Ribonuclease UK114 poses a mixed chemical problem. The site in question is built from loops, where greasy proline, valine, isoleucine and leucine side chains lie beside a string of glutamates and a lysine. An antibody has to cover the oily surface without stranding those charges away from water.

The target sequence is: MSGEVKREVFVETAPKPVGPYSQAVESGCFMFVSGQIPINPETGALEEGGFKESAKRALDNLKAIVEGAGYSMDDIVKVTVYITDISRFSEFNEVYREYFNRPYPARAVVGVAALPLGAPLEVEAVLYTCRRK

The starting antibody Fv is: VH: EVQLVQSGAEVKKPGASVKVSCKASGYTFPSFAIHWVRQAPGQGLEWIGYIEPSSGRATYRRKFQGRVTMTADTSTSTVYMELSSLRSEDTAVYYCARVVLPFSVHKDAYWGQGTLVTVSS VL: DVQVTQSPSSLSASVGDRVTITCRSSQSSDNFYNLKMFSWYLHKPGKAPQLLIYEASKRASGVPDRFSGSGSGTDFTLTISSLQPEDFATYYCQQQDYNRLTFGQGTKVEIK

The two are predicted to dock like this:
């Protein structure tokens, strides 16, 4: 019976969920990727080092989920970025540009008071998945 | 099966250096940090630091910074810990370990057999 | 830095006794995800440490159900419901601040 209005995505190379959420969920022509904080999968801890290393790690975790699901970063149509220090936006952009090609996804960047585990940033994404048959 | 196999016992004089090896097998070596822990005679377990084999980046407990260097060789699946400027209080059994990871399906810990390092004049 | 105080430092017990060991941390191990990075190890002379409990209360593979862990925040307990001859050893708690480890000083469990 085709009763799957949503399908869970799980990728071993990205941080495993530790609560009632999925790494990503597919529904229709879309995949929704949960917010990625810069957990280093080798250590299980937030990435050490500066803000740019953290940005790389968060985007690498996003990329691991996207590619492990069989899609490309080019399939992302929306990115939302949460940053605890919005003044670091230009540093974020320097890292971010290396993960995407034109046309770029729609994007929001939001300054927030805090993120889980004291993370400096969190990245979530939405993919359009129906043009890869 | 996951195994961590360490190099043999060492006897050193004060001021020397020692380099202990830890060869991993039975898993994807670069995917897991390796920790080093020691136990001096009559003492408890003391954490030294860890290495990320994929990048070669190491993090050390402040007490050991400046005296410890950890390296990894992914082609041989081996990590090394070198402790310099040895003192008598560095006499201990040194262990390498892969510990339980947060945010991972891997819920086991694996320890090497230990390497006795004796520092005596 | 995180400090972990383990008590008692030693105890004498008989086979069949219920044994309780406690650890108190200077830093809460709780987090936004309710992920308690606190473990218990058994260590015998000449052997490598053996994981008993991870995430405060989860039993490691192959560990008998007489071992149980509990606690949250700063206070954690290992309980051995009925001590067996092979359980005479030194026990260590370990807090993991994700990638940094802190051990308690150990509890030696000896035959009365």
């Amino acid at each position: 019976m085709s009763g799957e209005v949503k399908r869970e995505v799980f990728v071993e190379t990205a941080p495993k969920p530790v609560g009632p959420y999925s790494q990503a969920v597919e529904s229709g022509c879309f995949m929704f990727v949960s917010g990625q904080i810069p957990i280093n999968p080798e250590t299980g801890a937030l990435e050490e080092g500066g803000f740019k290393e953290s940005a790389k790690r968060a985007l690498d975790n996003l990329k691991a989920i996207v590619e492990g699901a069989g899609y490309s970063m080019d399939d992302i149509v929306k990115v939302t970025v949460y940053i605890t220090d919005i003044s670091r936006f230009s540093e974020f952009n320097e890292v971010y540009r290396e993960y995407f090609n034109r046309p770029y996804p729609a994007r929001a960047v939001v300054g927030v008071a805090a993120l889980p585990l004291g993370a400096p940033l969190e990245v979530e994404a939405v993919l359009y998945t129906c043009r890869r048959k | 099966e996951v195994q961590l196999v360490q190099s043999g016992a060492e006897v050193k004089k004060p001021g020397a250096s020692v380099k202990v090896s830890c060869k991993a097998s039975g898993y994807t070596f670069p995917s897991f940090a390796i920790h080093w822990v020691r136990q001096a005679p009559g003492q408890g377990l003391e954490w030294i630091g860890y290495i990320e084999p994929s990048s070669g980046r190491a993090t050390y407990r402040r007490k050991f910074q400046g005296r410890v260097t950890m390296t990894a060789d992914t082609s041989t699946s081996t990590v090394y810990m070198e402790l310099s400027s040895l003192r008598s209080e560095d006499t201990a059994v040194y262990y390498c370990a892969r510990v339980v990871l947060p945010f991972s399906v891997h819920k086991d810990a694996y320890w090497g057999q230990g390497t006795l390092v004796t520092v005596s004049s | 830095d995180v400090q972990v105080t383990q008590s008692p430092s030693s105890l004498s017990a008989s086979v069949g006794d219920r044994v309780t060991i406690t650890c108190r941390s200077s830093q809460s191990s709780d987090n936004f995800y309710n992920l308690k990075m606190f473990s218990w190890y058994l260590h015998k002379p000449g052997k490598a440490p053996q994981l008993l409990i991870y995430e405060a209360s989860k039993r490691a593979s192959g560990v008998p159900d007489r071992f149980s862990g509990s606690g949250s925040g700063t206070d954690f307990t290992l309980t051995i419901s009925s001590l067996q001859p092979e359980d005479f050893a030194t026990y260590y708690c370990q807090q993991q601040d994700y990638n940094r480890l802190t051990f308690g000083q150990g509890t030696k469990v000896e035959i009365k």

Numbering runs sequentially along each chain shown. Antibody residues are marked heavy-chain or light-chain, and the rest belong to the target. All structures and outcomes here are computed rather than measured, so read every effect on binding as a prediction. Each step modifies the incumbent, the best design so far.

Problem: In CDR-H2, heavy-chain S54 hydrogen-bonds to target E42, and heavy-chain R57 forms a salt bridge with E47. Suppose heavy-chain S54Y and R57Y are introduced. What happens to binding?

Solution: It probably weakens sharply, and the starting design stays. The variant cannot be placed reliably on the target. Bulky, neutral rings are plausibly poor substitutes for a compact hydroxyl and a positive charge facing glutamates, though either change could be responsible.

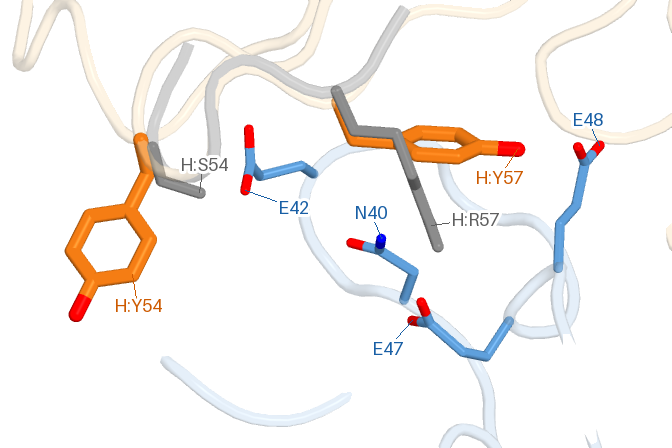
Heavy-chain S54Y and R57Y are overlaid on the earlier pose near E42 and E47, with old side chains gray, new ones orange and target residues blue. The close-ups each come from a single predicted structure, whose polar contacts are dashed; only those that persist from model to model count as bonds in the text.

Problem: Heavy-chain F103, in CDR-H3, nestles among target P15, V18, I39 and L117 and shares a backbone hydrogen bond with K16. Light-chain Y98, in CDR-L3, rests against A45 and L117. Do heavy-chain F103Y and light-chain Y98F push affinity up or down?

Solution: Far down, by prediction, so both are dropped. No dependable binding geometry emerges. One ring gains a hydroxyl as the other loses one. Burying the new hydroxyl among nonpolar residues may be costly, but this step cannot separate the effects.

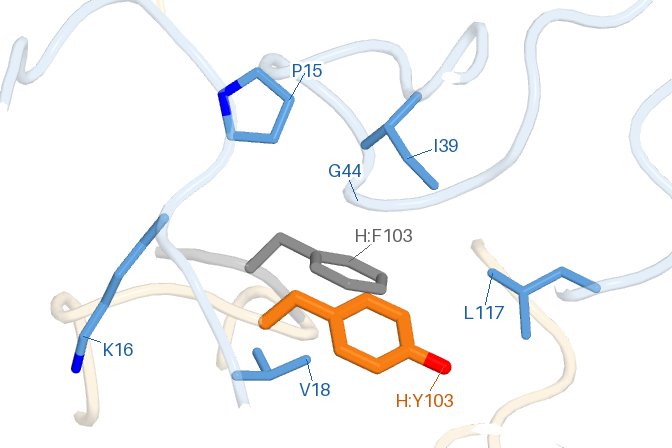
Heavy-chain F103Y is overlaid on the earlier pose among target P15, V18, I39 and L117.

Problem: Heavy-chain D108, in CDR-H3, has no consistent target contact, while light-chain F32, in CDR-L1, leans on P116. Do heavy-chain D108L and light-chain F32L bring stronger binding than the incumbent's?

Solution: No, predicted binding falls steeply, and neither is kept. The modelled complex is uncertain. Aromatic faces pair well with proline rings, which leucine may fail to imitate, and the aspartate might help shape its own loop.

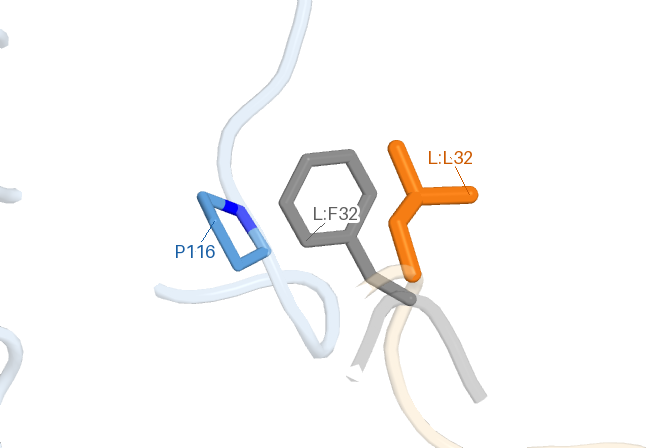
Light-chain F32L is shown beside target P116.

Problem: Heavy-chain E52, in CDR-H2, hydrogen-bonds to target N40 and touches T43, but sits near the like charge of E42. Heavy-chain L101, in CDR-H3, lies against E42 and T43. With heavy-chain E52Y and L101K, does the antibody become less sticky?

Solution: Yes, it is predicted to be much less sticky, and the incumbent holds. Removing a repulsion and adding a positive charge looks attractive, yet the variant finds no convincing placement. Losing the N40 bond or the leucine's fit may outweigh any electrostatic gain.

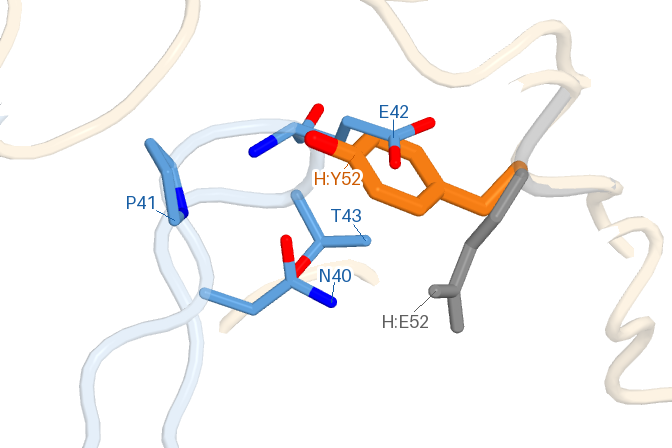
Heavy-chain E52Y is overlaid on the earlier pose near target N40, E42 and T43.

Problem: Heavy-chain S104, in CDR-H3, only grazes target K16. Suppose heavy-chain S104R is made alone. How does binding respond?

Solution: It is expected to weaken greatly, so the serine stays. The model leaves the arginine's position unresolved. A long, positive side chain near K16 might be hard to accommodate in this version of the antibody.

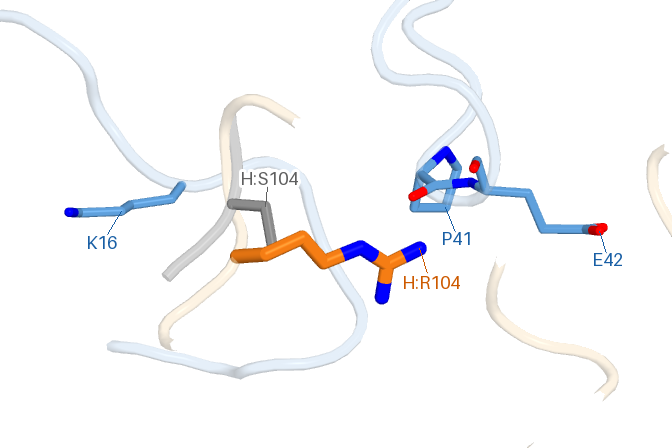
Heavy-chain S104R is overlaid on the earlier pose near target K16, P41 and E42.

Problem: Light-chain Y33, in CDR-L1, contacts target V18, Y21, P116 and L117. Light-chain N99, in CDR-L3, touches A45 and hydrogen-bonds to E48. Which way do light-chain Y33N and N99I move affinity?

Solution: Predicted affinity goes well down, and both are discarded. There is no trustworthy structure to inspect, but asparagine is probably too small and polar for the greasy patch, and isoleucine's side chain cannot hydrogen-bond to E48.

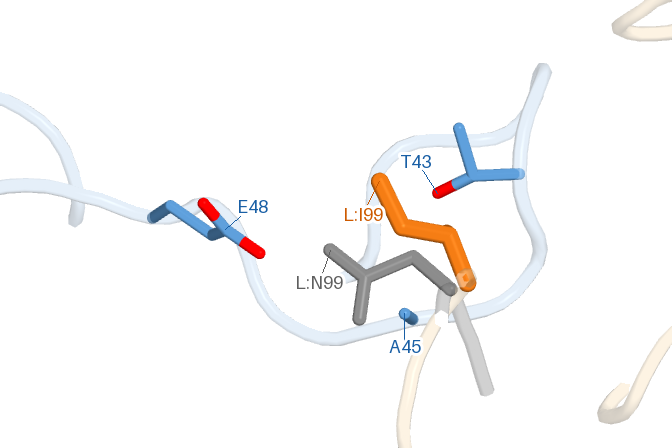
Light-chain N99I is shown with target T43, A45 and E48.

Problem: Light-chain Y33 therefore still sits against V18, Y21, P116 and L117. Does light-chain Y33F, which removes just its hydroxyl, strengthen binding?

Solution: Yes, stronger binding is predicted, and this variant becomes the incumbent. The ring keeps V18, P116 and L117 and trades Y21 for I37. Without a hydroxyl to satisfy, it presumably settles more comfortably into these nonpolar surroundings.

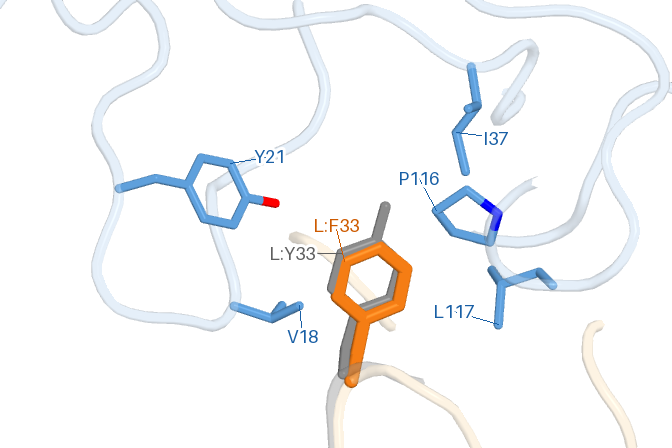
Light-chain Y33F is shown among target V18, Y21, I37, P116 and L117.

Problem: Light-chain F33 now covers V18, I37, P116 and L117, while light-chain N99 retains its A45 contact and E48 bond. Do light-chain F33I and N99L make the antibody less sticky?

Solution: Yes, far less in the prediction, so neither is adopted. How this variant would sit is unclear. The patch may need a broad, flat ring as well as greasiness, although losing the asparagine's amide could also explain the drop.

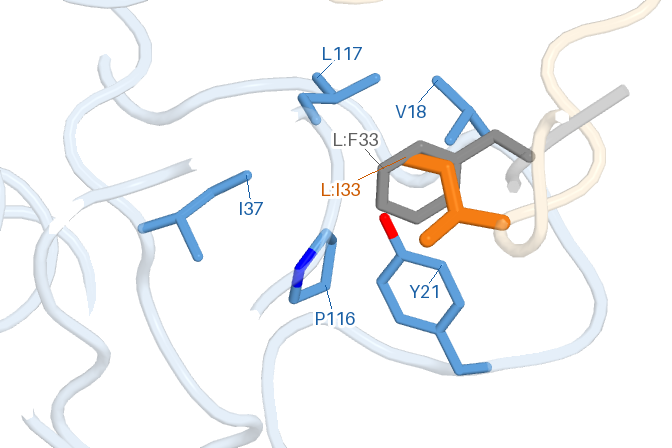
Light-chain F33I is shown with target V18, I37, P116 and L117.

Problem: Heavy-chain P30, in CDR-H1, just brushes target E42, as heavy-chain S104 does K16. Suppose heavy-chain P30K and S104R arrive together. What becomes of binding?

Solution: It is predicted to improve, and both join the incumbent. The lysine still only skims E42, but the arginine lies along P41 and hydrogen-bonds to its backbone. Since the same arginine fares badly in the starting design, its effect seems to depend on heavy-chain K30, light-chain F33 or both. The contacts do not explain that dependence.

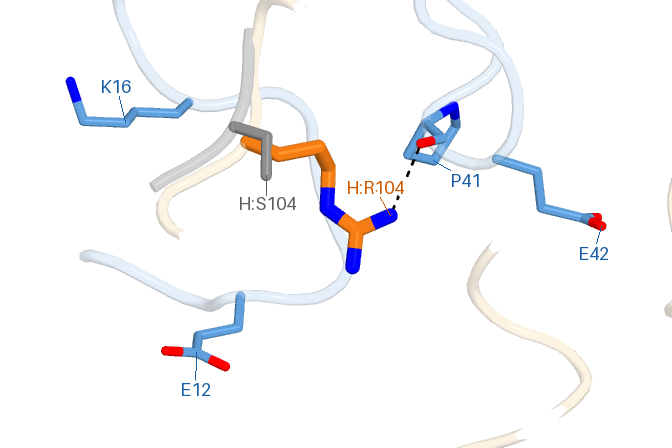
Heavy-chain S104R is shown with target E12, K16, P41 and E42.

Problem: Heavy-chain A33, in CDR-H1, touches target T43 and bonds backbone to backbone with E42. Light-chain N99 still meets A45 and E48. Do heavy-chain A33F and light-chain N99D send affinity up or down?

Solution: Computed affinity drops a long way, leaving the incumbent in place. No reliable arrangement is found. A large ring could pry the closely paired backbones apart, and aspartate would put a negative charge beside E48.

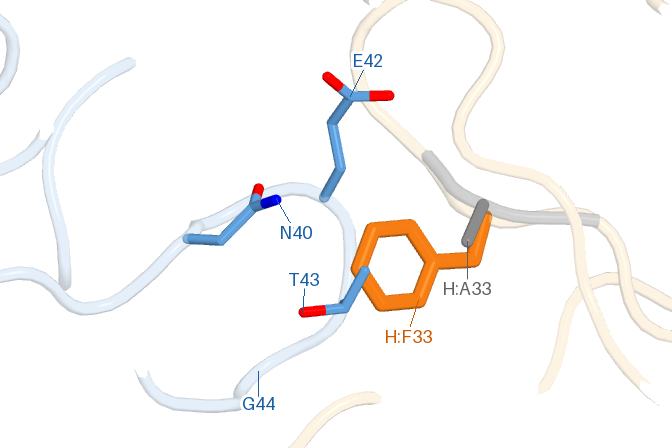
Heavy-chain A33F is overlaid on the earlier pose near target N40, E42, T43 and G44.

Problem: Heavy-chain H106, in CDR-H3, hardly reaches target E12, and light-chain Y98 by now makes only glancing contact with A45. Do heavy-chain H106Y and light-chain Y98N give stronger binding than the incumbent's?

Solution: Yes, modelled binding strengthens, and both are carried forward. The new tyrosine hydrogen-bonds to E12, while the new asparagine lightly brushes A45, L46 and E48. Elsewhere, heavy-chain F103 gains contact with G44, and light-chain N99 leaves A45 and E48 for T43. Tyrosine's longer reach may help, but so may the rearrangement around CDR-L3.

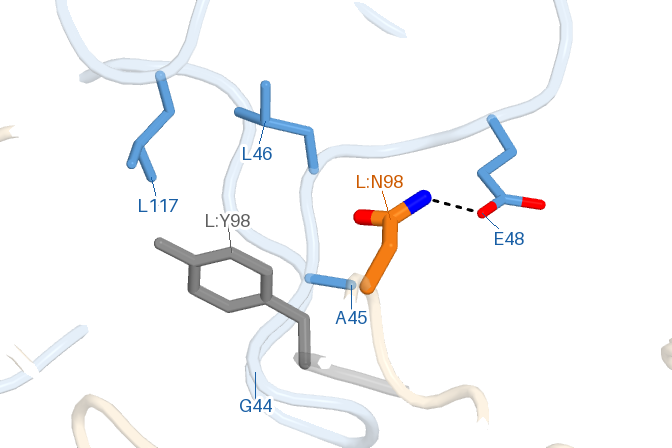
Light-chain Y98N is shown with target A45, L46, E48 and L117.

Problem: Heavy-chain F103 now fits against P15, V18, I39 and G44, with its backbone bonded to K16. With heavy-chain F103I, does the antibody lose stickiness?

Solution: Yes, the predicted loss is large, and phenylalanine stays. Isoleucine preserves the backbone bond and the I39 and G44 contacts but loses P15 and V18. The shorter, branched side chain apparently cannot span the pocket.

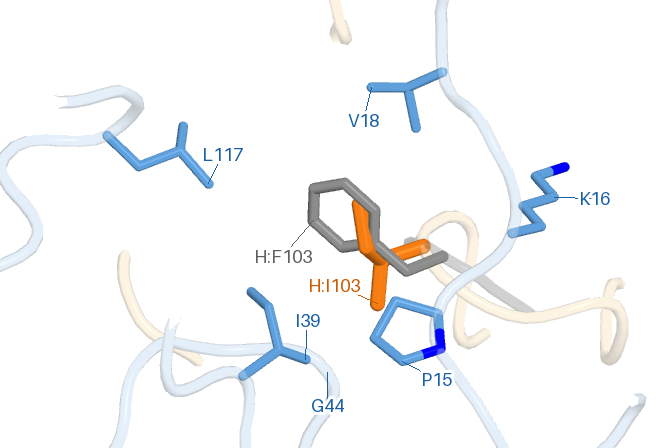
Heavy-chain F103I is shown among target P15, K16, V18, I39 and G44.

Problem: Heavy-chain P102, in CDR-H3, presses against target G44, and light-chain F32 against P116. Suppose heavy-chain P102S and light-chain F32L are introduced. What does binding do?

Solution: It is expected to weaken substantially, so both are set aside. Leucine still reaches P116, but serine scarcely meets G44, and heavy-chain F103 loses G44 too. Light-chain N99 gains a T43 hydrogen bond and an A45 contact without rescuing the variant. Proline may brace CDR-H3, though the leucine, also part of an earlier losing pair, could share the blame.

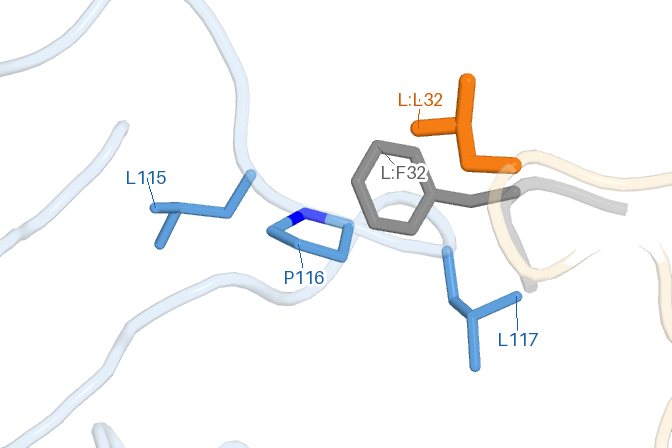
Light-chain F32L is shown beside target L115, P116 and L117.

Problem: Heavy-chain S54 now hydrogen-bonds to target E42 through both backbone and side chain. Does heavy-chain S54D push affinity up or down?

Solution: Steeply down, the prediction says, and the serine remains. The variant has no well-defined bound position. The likely cause is that aspartate replaces a hydrogen-bond donor with a negative charge facing E42, which already has heavy-chain E52 nearby.

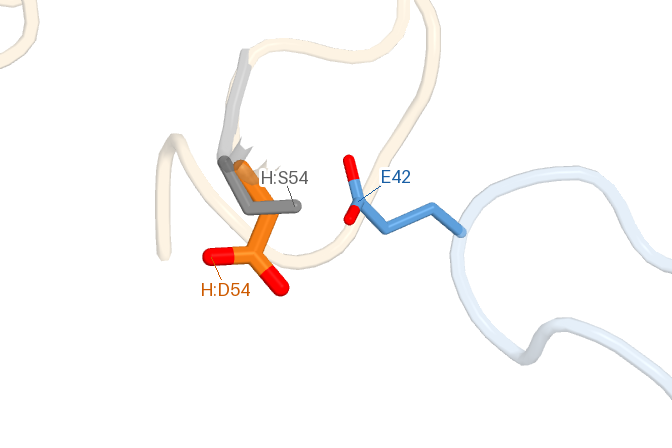
Heavy-chain S54D is overlaid on the earlier pose beside target E42.

The best design overall carries heavy-chain P30K, S104R and H106Y with light-chain Y33F and Y98N. It is predicted to bind far better than the start, and its interface is modelled with confidence.

Its sequence is: VH: EVQLVQSGAEVKKPGASVKVSCKASGYTFKSFAIHWVRQAPGQGLEWIGYIEPSSGRATYRRKFQGRVTMTADTSTSTVYMELSSLRSEDTAVYYCARVVLPFRVYKDAYWGQGTLVTVSS VL: DVQVTQSPSSLSASVGDRVTITCRSSQSSDNFFNLKMFSWYLHKPGKAPQLLIYEASKRASGVPDRFSGSGSGTDFTLTISSLQPEDFATYYCQQQDNNRLTFGQGTKVEIK

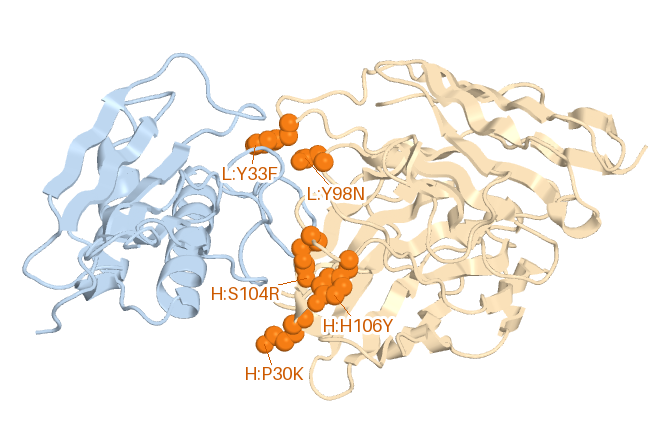
The whole final complex shows the target in pale blue and the antibody in pale orange, with side chains that differ from the start as orange spheres.

On this target's nonpolar surface, the predictions favor plain aromatic rings: heavy-chain F103 across P15, V18 and I39, light-chain F33 against V18, I37, P116 and L117, and, less certainly, light-chain F32 on P116. Single changes support phenylalanine over isoleucine at the first position and over tyrosine at the second.

Along the target loop from N40 to E48, they favor a close fit and polar partners. Small heavy-chain A33 and S54 bond to E42, heavy-chain E52 bonds to N40, and heavy-chain Y50, L101 and P102 cover T43 and G44. Heavy-chain R57 and light-chain R100 answer E47 and E48 with salt bridges. Longer hydrogen-bond donors, heavy-chain R104 and Y106, reach the P41 backbone and E12, though each is favored only alongside other changes.

The predictions argue against placing another acid beside E42 or shrinking the rings on the nonpolar patch. More tentatively, since the evidence comes from paired changes, they also discourage bulky rings at the small heavy-chain positions and greasy or acidic replacements for light-chain N99.